The starting design was an antibody Fv modelled against a nuclear transport factor 2 family protein from Aurantiacibacter.

Target sequence: MRKFMMSLGALAVFAVHTAAPAQGDQQRSPEQVIASATAAYQARDRARFVAHFADDAIVDANGFSFQGRAQIAEAYAQNFRPDAPTVRVVDREAYGNRVIDTVEYTERGQVYCCTVTAYFVEDGQITYARVTM

Starting design: VH: DVQLQESGPSLVKPSQTLSLTCSVTGDSFSEDFWSWIRKFPGNRLEYMGYVMGFVFIVYNPSLKSRISITRDTSKNQYYLDLNSVTTEDTATYYCANGNLDYWGQGTLVTVSA VL: DIVLTQSPATLSVTPGNSVSLSCRASQSVSSNLHWYQQKSHESPRLLIKAASTLASGIPSRFSGSGSGTDFTLSINSVETEDFGMYFCQQNHNFPATFGGGTKLEIK

Predicted complex (target, then binder):
Amino acid sequence: MRKFMMSLGALAVFAVHTAAPAQGDQQRSPEQVIASATAAYQARDRARFVAHFADDAIVDANGFSFQGRAQIAEAYAQNFRPDAPTVRVVDREAYGNRVIDTVEYTERGQVYCCTVTAYFVEDGQITYARVTM
Amino acid sequence: DVQLQESGPSLVKPSQTLSLTCSVTGDSFSEDFWSWIRKFPGNRLEYMGYVMGFVFIVYNPSLKSRISITRDTSKNQYYLDLNSVTTEDTATYYCANGNLDYWGQGTLVTVSA
Amino acid sequence: DIVLTQSPATLSVTPGNSVSLSCRASQSVSSNLHWYQQKSHESPRLLIKAASTLASGIPSRFSGSGSGTDFTLSINSVETEDFGMYFCQQNHNFPATFGGGTKLEIK
């Protein structure tokens, strides 16, 4: 059980749904926050991706913990290289403040599936994420 | 049950690239993440970095841009490249799984002119 | 980087006696502190994970305690097979770091 890497489809043809910068006068829903973060990731915009995290957010990747935006930015650095695998969200489930993405990767025409990222969103920011395969 | 084994040259000249292979058997390679650790003379251990499928490739900042960790899922192997080595890179190099509960036996790499 | 300071550097003990090894972190690592044994010519072997959880296959004479910055590995009734190096390791903050080790040797 545990982690998956699944196939990516024609993600490059479709613009990921990108929310406007703000939704009304209130914070975005958890699902909207994650959709926006995903769009930044797919655009290979690391600074914009990291900006979705709270200052003291934690990313947990199989027992390694990255705390705060600086560490999170470094953890994801290799995923933002021009030659990094491209990603497609093949499933997204939202439960209250929690969003669970199943993500498929493509590298040089080879498709790999999947990782699962469970995000916790509070006050319009990601406060915790667990990445598993 | 997982088994890991390091392989590669035992002697590398300064300024060259140190290249090692870890072969993984027993469990599905694609379902875990894989680490490189080294032990210097004097018993100091350093965590070098890891690869988690195609999601994360994360390096110890102390190794800056000298390190590259890659994998080949079809061979159940992952690799360490450490470029521009000096005698201070002489160490025993270990591969291990992400939880660090399965380790290879280690391979001593000496950097010497 | 989080510095882990192990003490003592060397601990001499007669088999049958009990010992405690200390690991102190430069800042809190919560319970994300692990203990390894390494004998001569062998790879490190996980003993204790998450401060106090005994790893699979490890004898119950080993135990761990602590949280935050101060951690202890205890070996009740040391056996001759227990001599070697002991390392603590944290993965609370990346990069993971190891202590300098405690050598457990026969008195």

Every structure and binding effect described here was computed, not measured. Numbering runs sequentially along each chain, and antibody residues are labelled VH or VL.

CDR-H2 supplied much of the interface, laying VH M52, F54, V55 and F56 across a surface that included target Y76, Y105, Y112 and V131. VH F33, Y47 and Y50 gathered around target F64 with VL N91 and F94, while VH R71 formed a salt bridge with target E107.

## Trial 1: VH F54→G

Removing this CDR-H2 side chain was predicted to be tolerated, without gain, and was not adopted. The ring had rested against target Y105 and Y112, whereas glycine only grazed the surface. The antibody shifted and found polar contacts with target E107 and R108, which may have compensated.

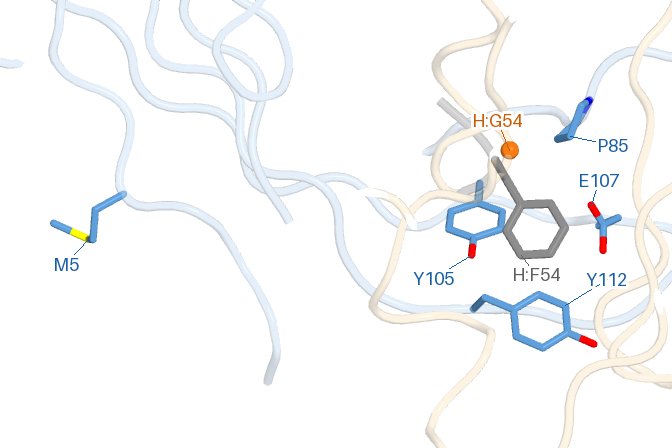
VH F54→G near target P85, Y105 and Y112, with the old side chain gray, the new one orange and target residues blue. These views use one predicted model apiece and draw its polar contacts as dashes; the text follows the consensus of the predictions, so the two can differ.

## Trial 2: VH D32→W / VH F56→G / VL N93→G

This combination performed like the starting design in silico and was set aside. In a shifted pose, VH W32 reached target Y112, C113, T115 and M133, while VH G56 gave up packing around target Y76. VL position 93 stayed marginal. Gains and losses may have cancelled.

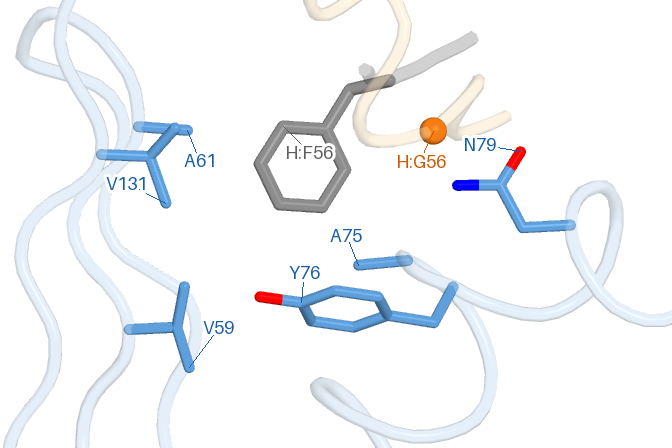
VH F56→G near target A61, A75, Y76 and V131.

## Trial 3: VH E31→D

Shortening this CDR-H1 acid was computed to be neutral, so the starting design stayed. Neither side chain held a steady contact with the target, and the charge was unchanged.

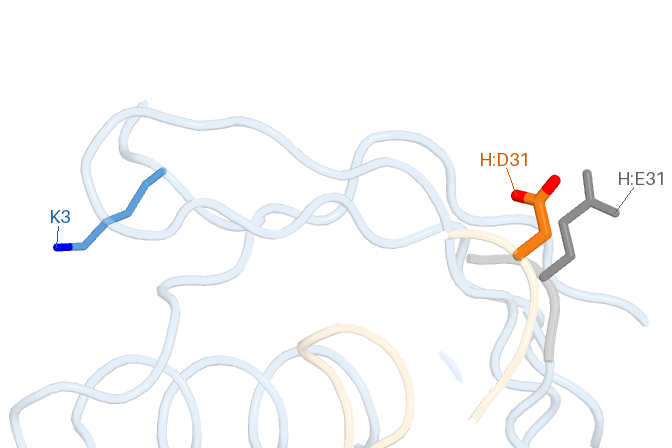
VH E31→D shown with target K3.

## Trial 4: VH F56→L

The leucine variant was predicted to bind more tightly and became the best design so far. Phenylalanine had contacted target A61, A75, Y76 and V131, of which leucine kept only Y76. Elsewhere, VH T73 gained a hydrogen bond to target Q110, and VH Y50 lost target F66. A smaller, more flexible hydrophobic side chain may fit this site more comfortably despite touching less of it.

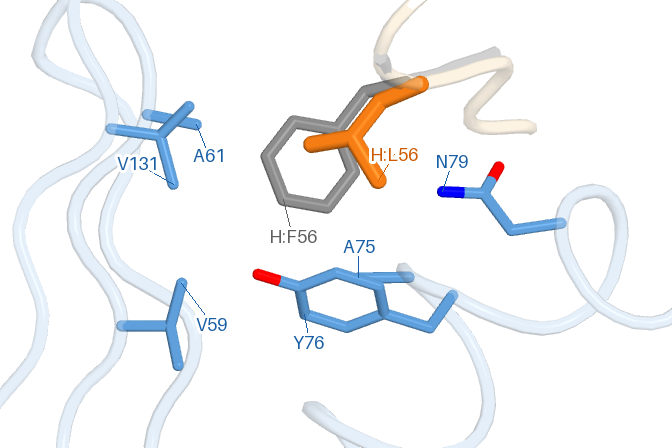
VH F56→L among target A61, A75, Y76 and V131.

## Trial 5: VH V55→P

Proline underperformed in silico and was dropped. Valine had nestled against target Y105, T115 and M133. Proline kept the backbone hydrogen bond to target N79 but met Y76 and V131 instead. Neighboring VH F54 also changed partners, suggesting that the constrained backbone reseated the loop less favorably.

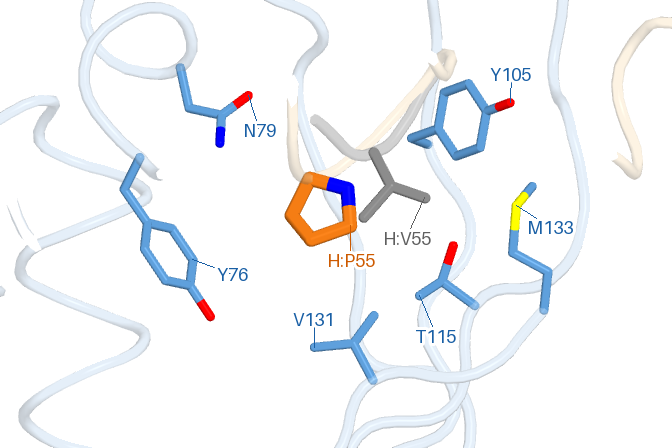
VH V55→P with target Y76, N79, Y105 and V131.

## Trial 6: VH V58→I

This small enlargement in CDR-H2 left predicted binding about the same and was not kept. Isoleucine retained target F66 but lost A75. New hydrogen bonds from VL to target G63 and S65 may have offset losses that included the VH R71 salt bridge.

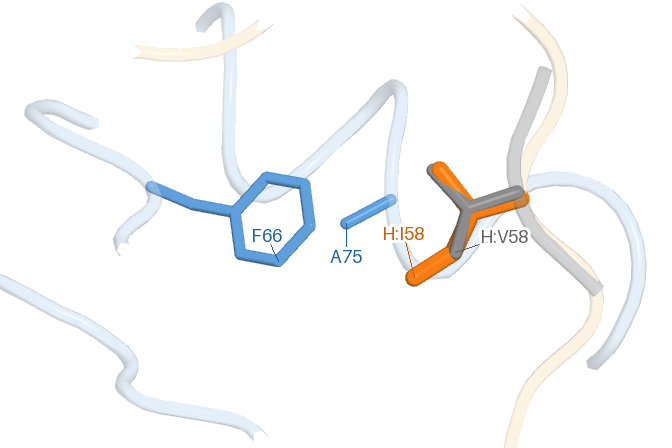
VH V58→I beside target F66 and A75.

## Trial 7: VH L56→I

Swapping leucine for its isomer was computed to be unfavorable, so leucine stayed. Isoleucine leaned on target F66 and A75 in place of Y76. It branches closer to the backbone, which suggests that shape mattered here beyond size and hydrophobicity.

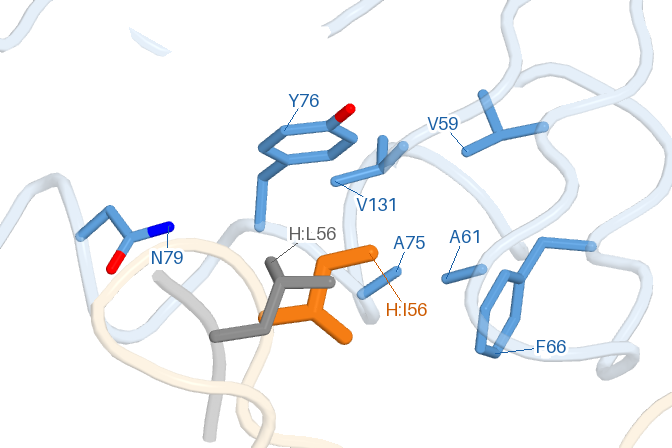
VH L56→I among target F66, A75 and Y76.

## Trial 8: VH G53→F / VH V58→T / VH Y59→A

These CDR-H2 mutations were predicted to be severely damaging and were discarded. VH F53 reached target Y112, T115 and M133, where glycine had only brushed M133. VH T58 kept valine's contacts and added a hydrogen bond to the target A75 backbone, while VH A59 lost target Q78. Losing that contact or glycine's flexibility could have been costly, but neither was tested alone.

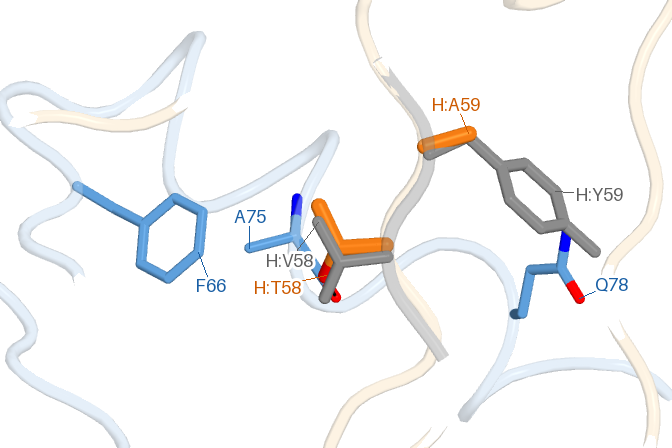
VH V58→T / VH Y59→A with target F66, A75 and Q78.

## Trial 9: VH D32→T / VH Y50→H / VL N93→R

This variant was predicted to bind more weakly and was not retained. VL R93 gained a hydrogen bond to target Q67, VH H50 preserved tyrosine's contact with target F64, and VH position 32 still only skimmed target M133. Although VH M52 traded target T132 for A61, the contacts offered no clear explanation.

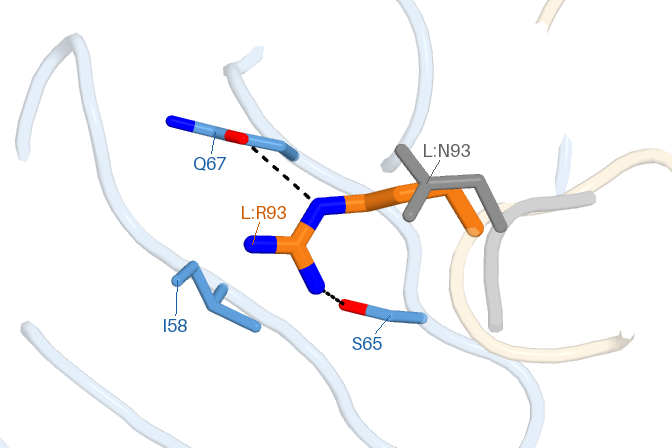
VL N93→R near target S65 and Q67.

## Trial 10: VL H92→N

Asparagine at this CDR-L3 position was computed to make little difference, and histidine remained. Both made only glancing contact around target G63 and S65, so there was probably little to lose.

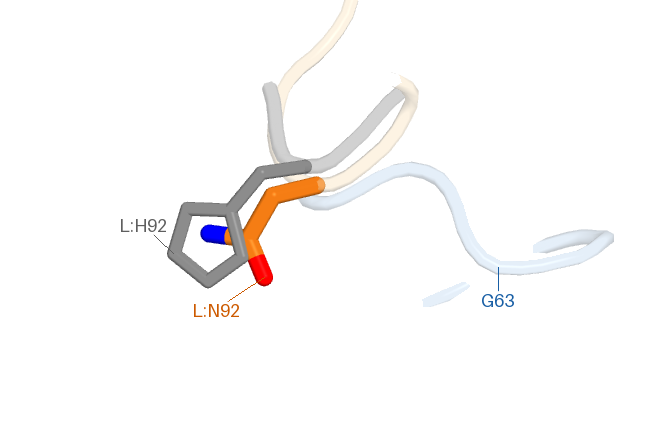
VL H92→N beside target G63.

## Trial 11: VH Y50→I

The mutation was predicted to be tolerated but brought no advantage and was left behind. Isoleucine lost tyrosine's packing against target F64. VH M52 moved from target V131, T132 and M133 to A61 and F64, perhaps filling in for the missing ring.

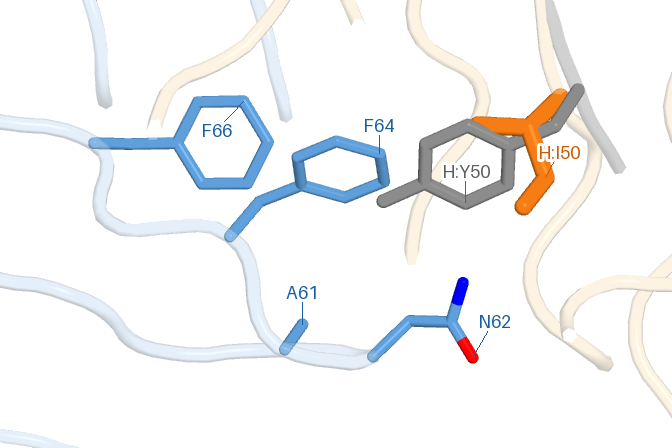
VH Y50→I with target A61, N62, F64 and F66.

## Trial 12: VL F94→W

Tryptophan outperformed the best design so far in silico and was carried forward with VH L56. It kept phenylalanine's contacts with target F64 and F66, while its backbone regained a starting hydrogen bond to target S65 and added one to Q71. VL N32 and N91 also formed hydrogen bonds to the target backbone. The larger ring may have seated CDR-L3 better along this strand.

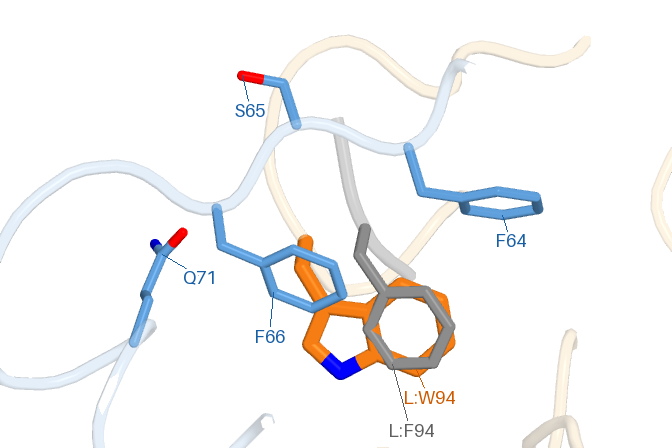
VL F94→W against target F64, S65, F66 and Q71.

## Trial 13: VH D32→I

This CDR-H1 mutation was computed to be neutral and was not adopted. Isoleucine settled against target M133, which aspartate had scarcely reached. The pairing was a good hydrophobic match, but VH Y50 lost target F66, possibly cancelling any benefit.

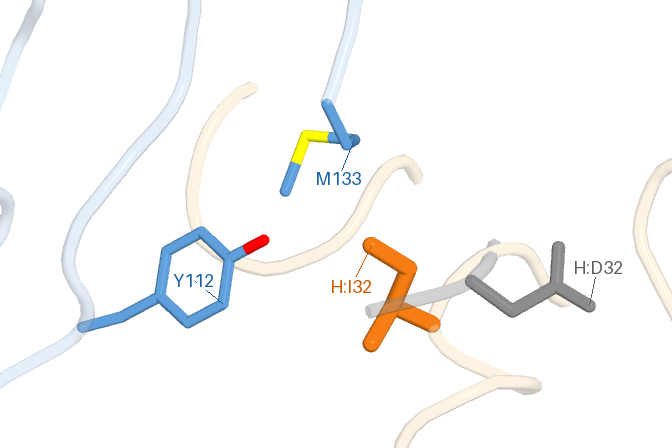
VH D32→I near target Y112 and M133.

## Trial 14: VH F54→P

Proline here was predicted to be advantageous and joined the best design so far. It retained phenylalanine's contacts with target P85, Y105 and Y112, losing only E107. As glycine had suggested earlier, the aromatic ring seemed dispensable. Proline may have steadied the loop while still offering a nonpolar face to the tyrosines.

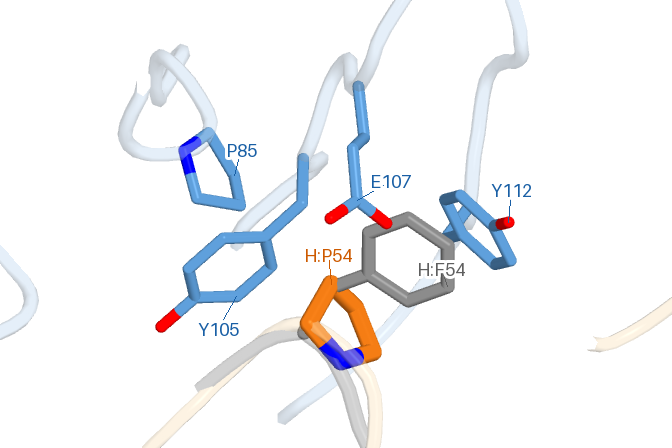
VH F54→P among target P85, Y105, E107 and Y112.

## Trial 15: VH L56→Y / VL N91→M / VL H92→Q

This combination was predicted to bind far more weakly and was rejected. VH Y56 left target Y76 for N79, T115, V131 and M133, with a hydrogen bond to Y105, and VH P54 lost target P85. VL positions 91 and 92 lost their backbone hydrogen bonds to target S65 and Q67. Crowding in CDR-H2, a loosened CDR-L3 or both could have been responsible.

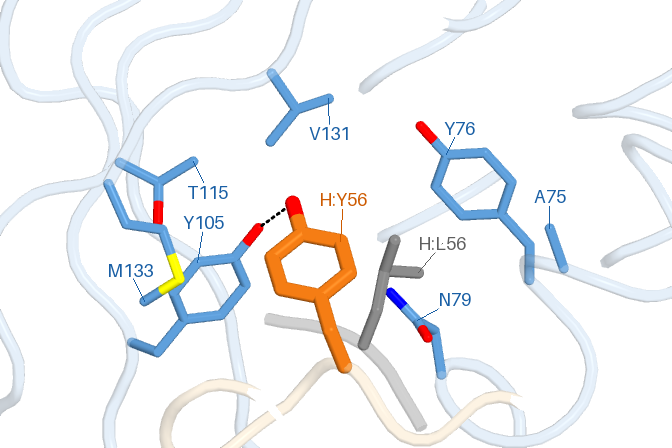
VH L56→Y with target Y76, N79, Y105 and M133.

## Trial 16: VH L100→I / VL N91→K / VL H92→N

Together these mutations were computed to be favorable, and all were kept. In CDR-H3, VH I100 lightly touched target F64, where leucine had made no steady contact. VL K91 preserved both the packing against target F64 and the backbone pairing with S65. VL N92 kept a backbone hydrogen bond to target Q67 but not S65. VL H92→N had been neutral alone in an earlier design, and these modest changes singled out no cause.

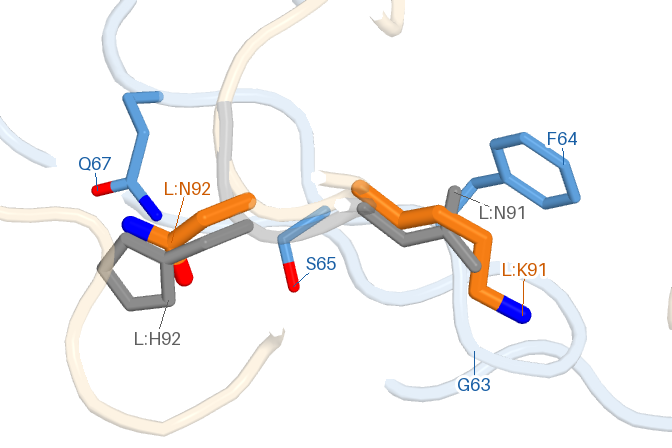
VL N91→K / VL H92→N along target G63, F64, S65 and Q67.

## Trial 17: VH P54→V / VH V55→Y / VH Y59→L

This set underperformed in silico and was not kept. VH V54 held target Y112 but lost P85 and Y105. VH Y55 added target Y112 and C114 to valine's contacts, and VH L59 still met target Q78. Losing proline or adding bulk beside it may have hurt, though the effects could not be separated.

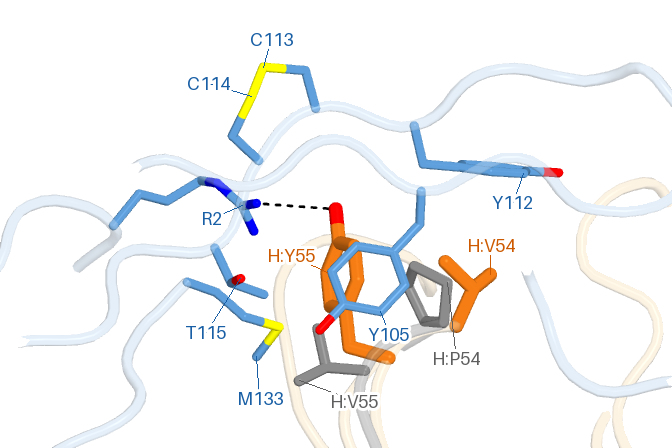
VH P54→V / VH V55→Y near target Y105, Y112, C114 and T115.

## The resulting design

The best design overall came from trial 16: VH: DVQLQESGPSLVKPSQTLSLTCSVTGDSFSEDFWSWIRKFPGNRLEYMGYVMGPVLIVYNPSLKSRISITRDTSKNQYYLDLNSVTTEDTATYYCANGNIDYWGQGTLVTVSA VL: DIVLTQSPATLSVTPGNSVSLSCRASQSVSSNLHWYQQKSHESPRLLIKAASTLASGIPSRFSGSGSGTDFTLSINSVETEDFGMYFCQQKNNWPATFGGGTKLEIK

It carried VH F54→P / VH F56→L / VH L100→I / VL N91→K / VL H92→N / VL F94→W. It far outperformed the starting design in silico, and its interface was predicted with confidence.

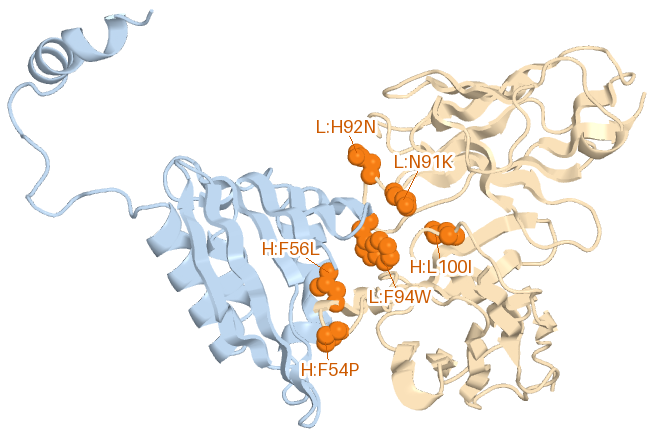
The final complex, with the target pale blue, the binder pale orange and side chains that differ from the start as orange spheres.

## What this target wants

Around target F64 and F66, the predictions favor an aromatic cluster: tryptophan at VL 94, supported by VH F33, Y47 and Y50, although isoleucine could replace the last. They also favor keeping the CDR-L3 backbone hydrogen-bonded to target S65, Q67 and Q71.

In CDR-H2, they favor compact nonpolar side chains of particular shapes. Proline suits VH 54 against target Y105 and Y112, valine suits VH 55 against target T115 and M133, and leucine suits VH 56 against target Y76.

The predictions argue against proline at VH 55 and isoleucine at VH 56. Aromatic replacements at VH 53, 55 or 56 also deserve caution, although that evidence comes mostly from combined mutations. In this loop, reaching more of the target was a poor guide to predicted binding, and a snug fit appeared to matter more.